Interviewer: What surface of the target does this binder cover?

Designer: A mostly helical, methionine-rich patch on a bacterial SCP2 domain-containing protein. The 94-residue minibinder lays two helices and a loop against it. The structures and binding effects are all computed, so they are plausible estimates rather than measurements.

Interviewer: The target sequence is: MSLDALAEAVRGRAAGGPALDARVKFDLGADGFIVLDGTGPAPAVSIGDAPADVTLTMKAETLRRMVDGSLSPTMAYMTGKIKANGSLSVGMKLAALLDD

The starting binder is: SRTAADREAIKIIAIVKRFLRQLADSLPKFSAEEVKTGLEKIQEIIDNYRRVFGRDNSAGRKLRKVEKLLGEPELTPENLRAAADYLQEILDAQ

Computed backbone of the complex, before any changes:
């Protein structure tokens, strides 16, 4: 799955749930960065390292499995597959969105 | 503010409850390392909850029961679910 396809999958999951009202950066290491901007009337995604309220560091595979439903974000976070830096409340809101 | 911090702490308790129930449902599927990591995070979350809401209250007593259940030498699905039930009681008392 390309970085662009992964970013669109994240946007699609966010669009199906409650407003996030924050920016979340996915730091995928060598695979790059995705920023989900939930501050507007609809979620938007971009590729690249831009400012955000929280940064979630994980493997691209972990993110892919969360968006395709094969991995529970709660389990990923609690078992150490996600490292969060910044606003934990924003990260938890996003985890709840992805669990839907 | 204080109200925002209160809401955040409560949402995090709900996440711990969900984790405990998922762990109980499928305990053999998790590695010892994953379980250890999860238990360490639960303790950090309990410590933060006490910092926000204090120790000497109904929720504090329930969190001590959670710690006792999770501190048993062998984790069982029954004890994991019992711990999750105490967390649900905290959430219900909102």
């Amino acid at each position: 799955m390309s970085l662009d396809a992964l970013a669109e999958a994240v946007r699609g999951r966010a669009a199906g749930g409650p407003a996030l009202d924050a920016r979340v950066k996915f730091d995928l290491g060598a695979d790059g960065f995705i920023v989900l901007d939930g501050t507007g009337p609809a979620p938007a995604v971009s590729i690249g390292d831009a400012p955000a309220d929280v940064t979630l560091t994980m493997k691209a595979e972990t993110l892919r499995r969360m968006v395709d439903g094969s991995l529970s974000p709660t389990m990923a976070y609690m078992t150490g597959k996600i490292k969060a830096n910044g606003s934990l409340s924003v990260g938890m809101k996003l985890a709840a969105l992805l669990d839907d | 503010s204080r109200t925002a911090a209160d809401r955040e702490a409560i949402k995090i308790i709900a996440i711990v409850k969900r984790f405990l129930r998922q762990l109980a449902d499928s305990l053999p599927k998790f590695s010892a390392e994953e379980v250890k990591t999860g238990l360490e995070k639960i303790q950090e979350i309990i410590d933060n909850y006490r910092r926000v809401f204090g120790r000497d209250n109904s929720a504090g007593r329930k969190l001590r029961k959670v710690e006792k259940l999770l501190g048993e030498p062998e984790l069982t699905p029954e004890n994991l679910r019992a711990a999750a039930d105490y967390l649900q009681e905290i959430l219900d008392a909102q």

We compare each mutant with the reference, the best design so far. Binder Phe19 rests against the target's Met75 and Met78. Can the Phe19 to Leu mutant out-bind the start?

Designer: No, it is predicted to fall far short. No reliable bound arrangement emerges. Leucine probably cannot fill the space the ring occupies beside the methionines.

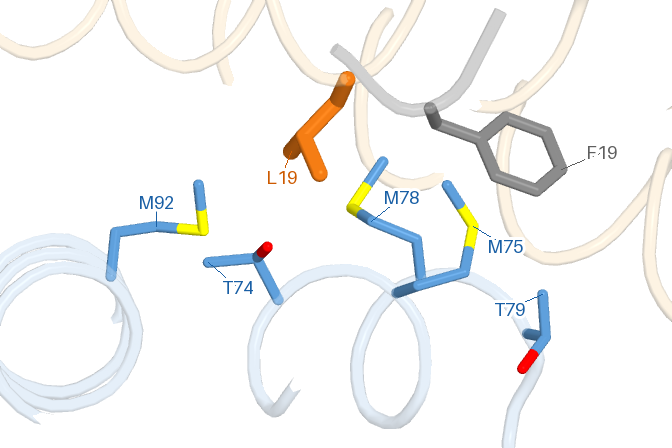
Phe19 to Leu, with the old side chain gray, the new one orange and target residues, including Met75 and Met78, blue. Only one of the repeated predictions is pictured each time, with dashes for its possible hydrogen bonds; some don't hold up in repeat predictions, and the text doesn't count them.

Interviewer: Binder Ile15 touches target Met92. Does Ile15 to Glu give better affinity?

Designer: No, predicted affinity is about equal. Glutamate keeps that contact and hydrogen-bonds to target Thr74, while binder Glu8 pairs with target Lys93. The cost of partly burying a charge may cancel those gains.

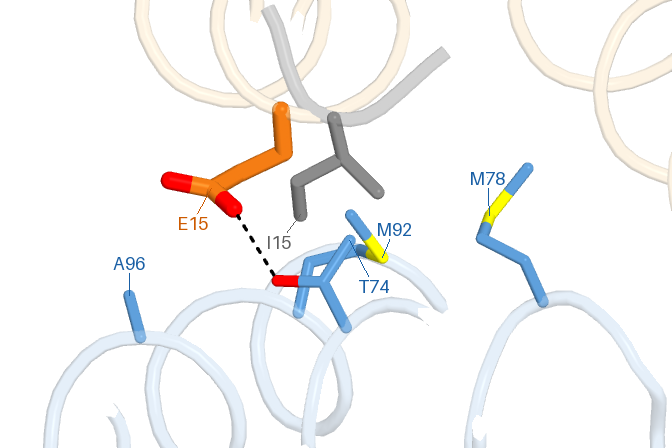
Ile15 to Glu, near target Thr74 and Met92.

Interviewer: Binder Lys41 lies against target Tyr77 and Met78. What does Lys41 to Arg do?

Designer: It leaves modelled binding essentially unchanged. Arginine stays on Met78 and hydrogen-bonds to the Tyr77 backbone. One long, positive side chain apparently substitutes for another.

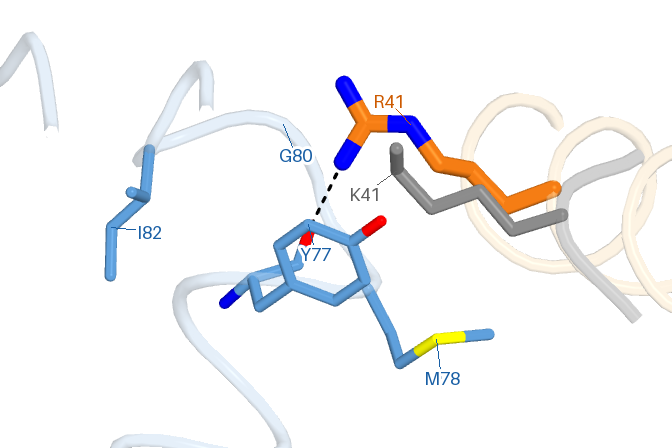
Lys41 to Arg, beside target Tyr77 and Met78.

Interviewer: Binder Lys11 has no steady partner on the target. Is Lys11 to Leu likely to make the binder stickier?

Designer: Yes, it is predicted to be stickier, and it becomes the reference. Leucine settles against target Ser89, perhaps because a compact, helix-friendly hydrophobic group sits there more readily than a mobile charge.

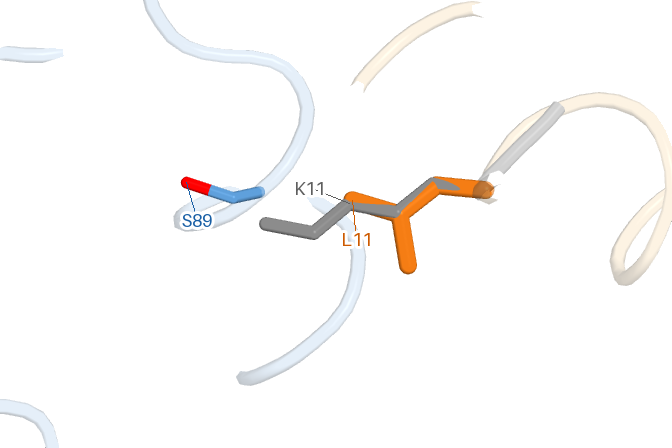
Lys11 to Leu by target Ser89, with the old binder laid onto the new pose.

Interviewer: In this reference, Lys41 touches target Met78. Would Lys41 to Ile be preferred?

Designer: No, the reference is expected to bind better. Isoleucine still meets Met78, but binder Ile45 loses that residue and Leu11 leaves target Ser89, although Phe30 gains target Thr79. Since arginine is tolerated, length or positive charge probably matters here.

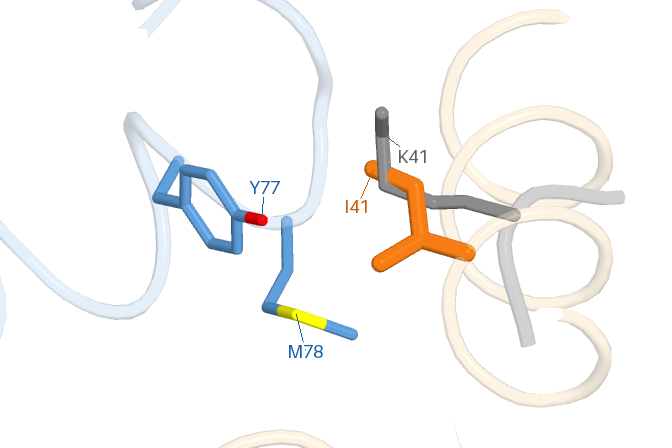
Lys41 to Ile, beside target Tyr77 and Met78.

Interviewer: Binder Leu23 makes no consistent target contact. What's the verdict on Leu23 to Phe?

Designer: Unfavorable: much weaker predicted binding. The ring only grazes target Met75, and binder Leu11 loses target Ser89. The extra bulk may disturb the binder's own packing.

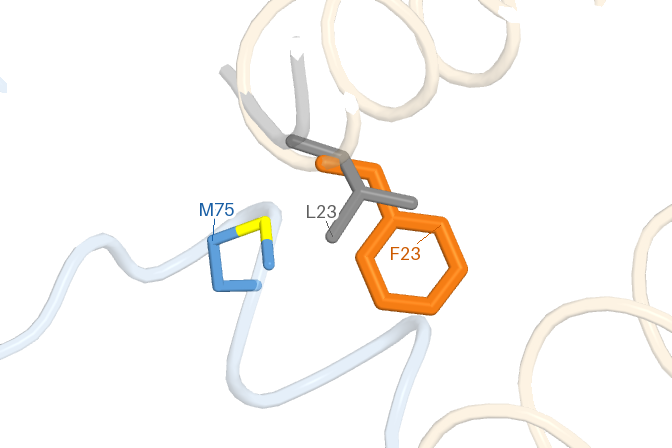
Leu23 to Phe, near target Met75.

Interviewer: Binder Asp6 also lacks a steady target contact. Can Asp6 to Glu beat the reference?

Designer: No, the predictions tie. Glutamate finds no partner either and keeps the same charge, so the reference retains Asp6.

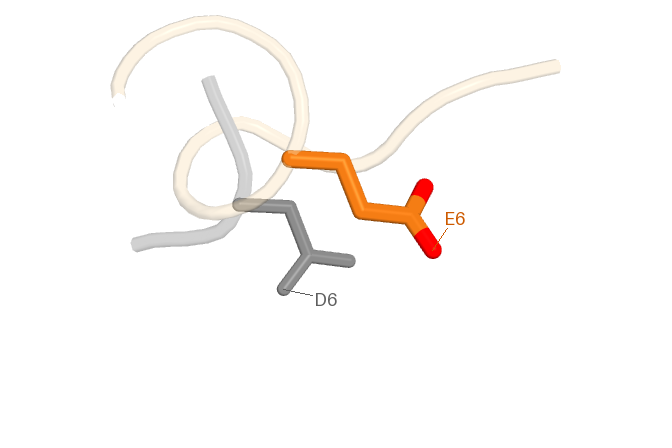
Asp6 to Glu, with no target residue close enough to draw.

Interviewer: Binder Gly38 just brushes target Met78. Does Gly38 to Arg improve affinity?

Designer: No, computed affinity is far poorer. Arginine reaches target Tyr77 and Met78, hydrogen-bonding to the Tyr77 backbone, but the binder shifts. Despite new contacts along its first helix, Phe19 and Gln22 lose target Met75, and Leu11 loses target Ser89. Glycine probably permits a close approach that arginine blocks.

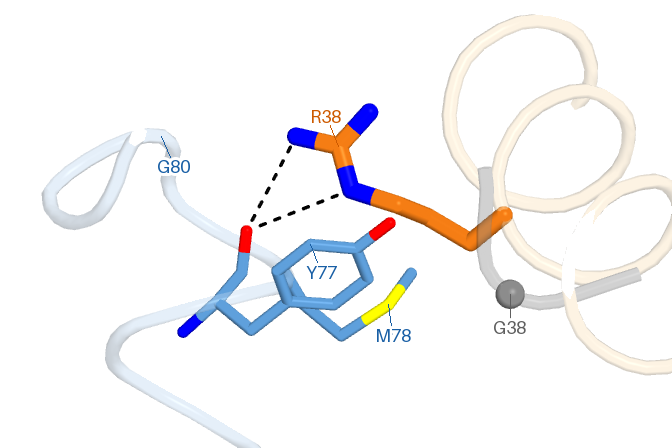
Gly38 to Arg by target Tyr77 and Met78, with the old binder laid onto the new pose.

Interviewer: Binder Glu8 touches target Leu88, and Arg18 forms a salt bridge with target Asp99. Are Glu8 to Trp and Arg18 to Leu together likely to make it stickier?

Designer: No, it is predicted to be far less sticky. Tryptophan covers target Leu88 and Ser89, and binder Ile12 gains target Met92, but the salt bridge disappears and binder Leu11 loses Ser89. Either mutation could be responsible.

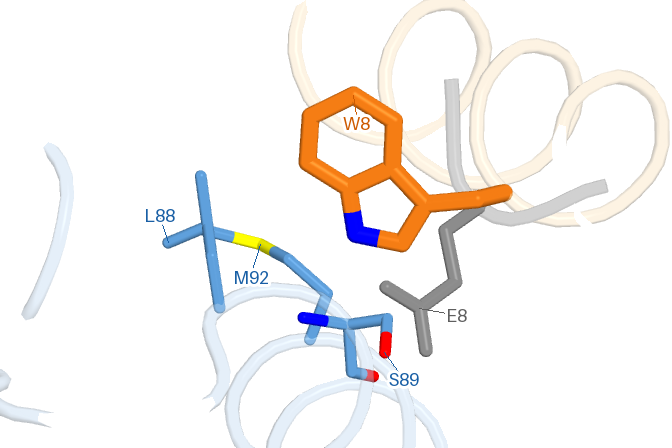
Glu8 to Trp by target Leu88, Ser89 and Met92, with the old binder laid onto the new pose.

Interviewer: With Leu11 in place, binder Phe19 still sits on target Met75 and Met78. What does Phe19 to Leu do here?

Designer: It severely impairs predicted binding, again leaving no dependable pose. Leu11 apparently cannot compensate for the missing ring.

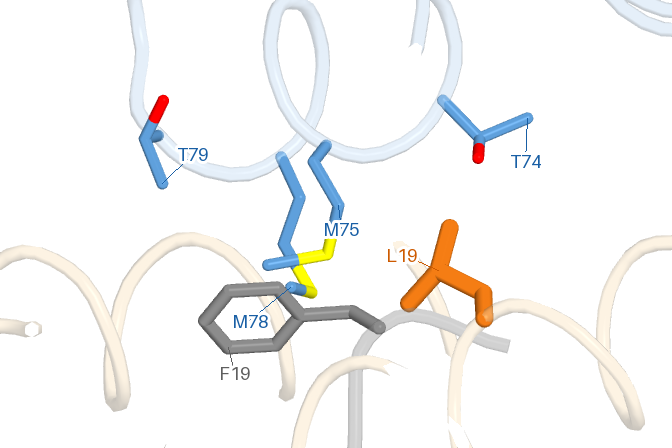
Phe19 to Leu, near target Thr74, Met75, Met78 and Thr79.

Interviewer: Would Phe19 to Trp be preferred against those same methionines?

Designer: No, the reference binds far better in the predictions. Tryptophan keeps both and adds target Thr74, and binder Ile42 gains target Met78. However, binder Gln22 loses Met75 and Ile45 loses Met78. With leucine also failing, the site seems to fit phenylalanine's size and shape.

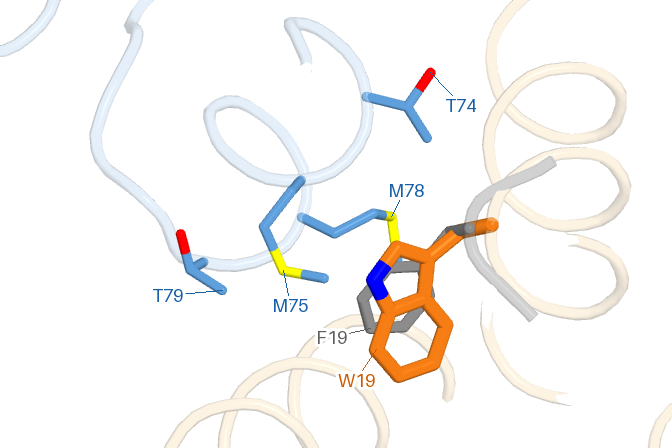
Phe19 to Trp, near target Thr74, Met75 and Met78.

Interviewer: Binder Thr37, on the second helix, meets target Thr79. What's the verdict on Thr37 to Gln?

Designer: Indifferent: no real predicted change. Glutamine makes the same contact, which suggests a tolerant position.

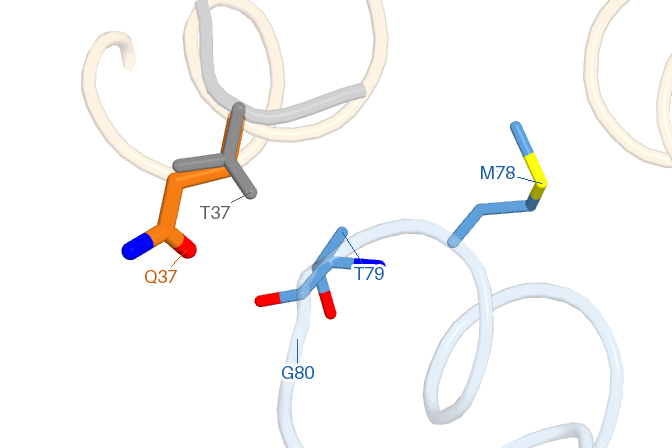
Thr37 to Gln, beside target Thr79.

Interviewer: Binder Ile42 only skims target Met78. Can the Ile42 to Thr mutant out-bind the reference?

Designer: Yes, it is predicted to, and Thr42 is carried forward with Leu11. Threonine also only skims Met78, but binder Val16 now rests against that methionine. The smaller side chain may let its neighbors close in.

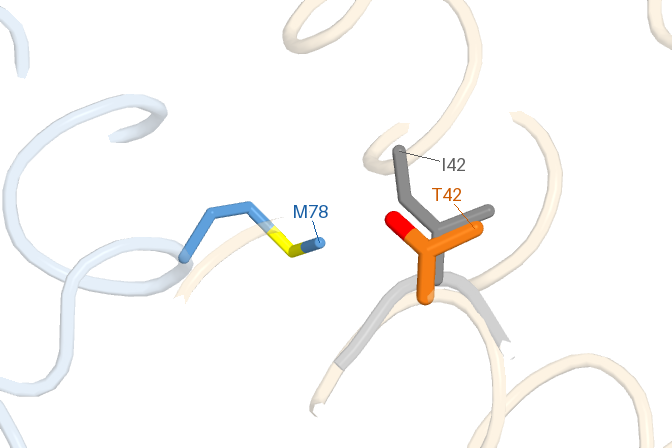
Ile42 to Thr, near target Met78.

Interviewer: Binder Asp6 still has no steady partner, while Phe30, in the loop, touches target Met75. Do Asp6 to Glu and Phe30 to Arg give better affinity?

Designer: Yes, computed affinity improves, and both join the reference. Arginine keeps Met75, binder Gln22 gains target Thr74, and Glu6 stays unengaged. Since Glu6 alone ties on an earlier reference, Arg30 is the likelier contributor. Its hydrocarbon stem may cover the methionine while its charge faces water.

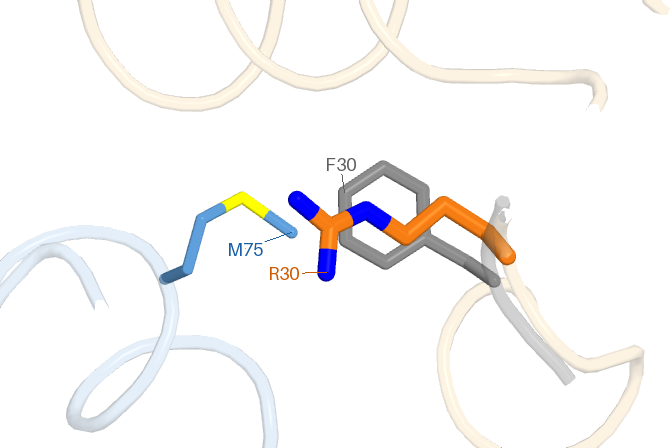
Phe30 to Arg, beside target Met75.

Interviewer: Binder Leu23 now lightly brushes target Met75. What does Leu23 to Gln do?

Designer: It greatly impairs modelled binding. Glutamine has no steady target contact. Target Tyr77 trades binder Ile12 for Ile15, and binder Arg18 gains target Thr74, which hardly explains the drop. As phenylalanine also fails, leucine may support the binder's fold.

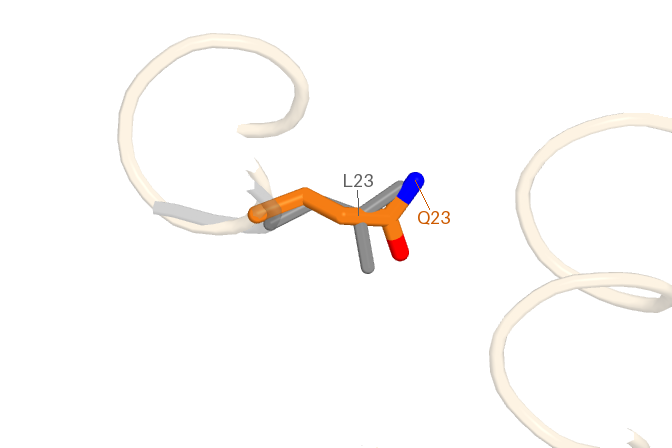
Leu23 to Gln, with no target residue close enough to draw.

Interviewer: Binder Glu34 forms a salt bridge with target Lys81, and Thr37 touches target Thr79. Are Glu34 to Ile and Thr37 to Ile likely to add stickiness?

Designer: No, it is predicted to stay about the same. Ile37 keeps Thr79, while Ile34 gives up the bridge and merely grazes target Met75 and Thr79. Binder Gln22 also loses Met75. Either the bridge matters little or the added hydrophobic surface compensates.

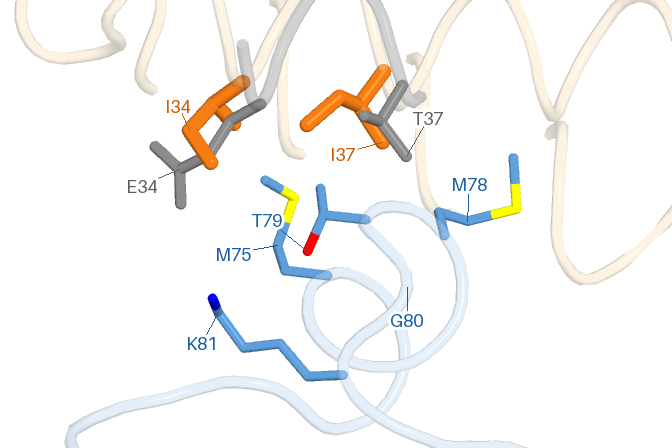
Thr37 to Ile and Glu34 to Ile, near target Met75, Thr79 and Lys81.

Interviewer: The reference has Glu8 on target Leu88 and Glu34 paired with target Lys81. Would Glu8 to Lys with Glu34 to Asp be preferred?

Designer: No, neither design is expected to bind better. Lysine keeps Leu88, and aspartate keeps the bridge while touching target Thr79. Preserving those contacts probably accounts for the tie.

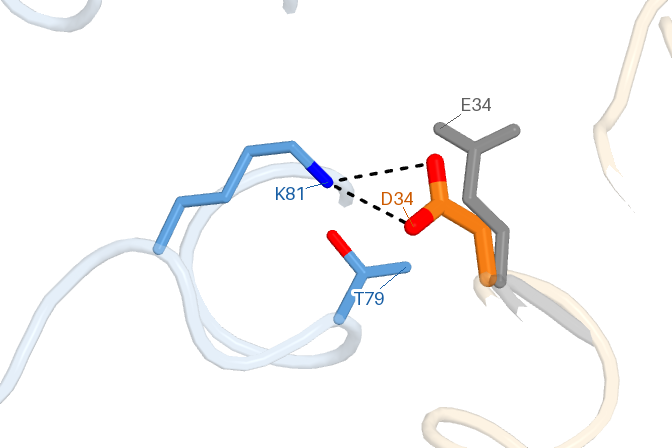
Glu34 to Asp, beside target Thr79 and Lys81.

Interviewer: Which design ranks highest overall?

Designer: The one carrying Asp6 to Glu, Lys11 to Leu, Phe30 to Arg and Ile42 to Thr. It is predicted to bind far better than the start, with a confidently modelled interface.

Its sequence is: SRTAAEREAILIIAIVKRFLRQLADSLPKRSAEEVKTGLEKTQEIIDNYRRVFGRDNSAGRKLRKVEKLLGEPELTPENLRAAADYLQEILDAQ

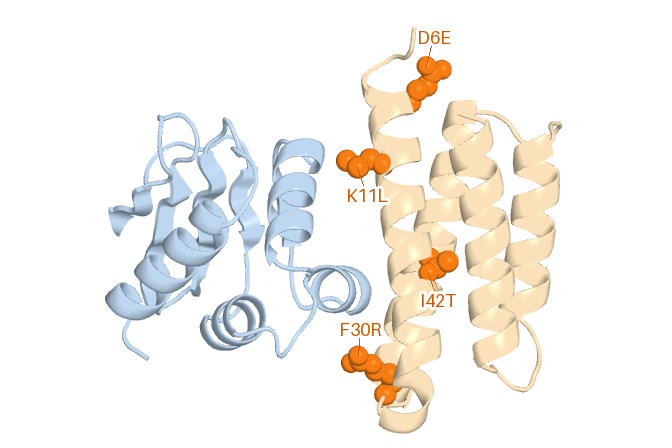
The final complex, with the target pale blue, the binder pale orange and side chains that differ from the start as orange spheres.

Interviewer: So what does this target want from a binder?

Designer: The predictions favor closely fitted hydrophobic cover for its methionines. Binder Phe19 spans target Met75 and Met78, with Ile15, Val16 and Ile45 around Met78, and Ile15 also on target Met92. On the binder, they favor leucine at 11, the smaller threonine at 42, probably arginine at 30, and a long, positive side chain at 41. Keeping Arg18 opposite target Asp99 looks prudent, though no mutant isolates it. Binder positions 34 and 37 are more forgiving, and 15 tolerates glutamate.

They disfavor resizing the binder's Phe19, replacing Leu23 with something bulkier or polar, crowding Gly38, or putting a short, branched residue at 41. An added contact seems worth little if it unsettles the fit around the methionines.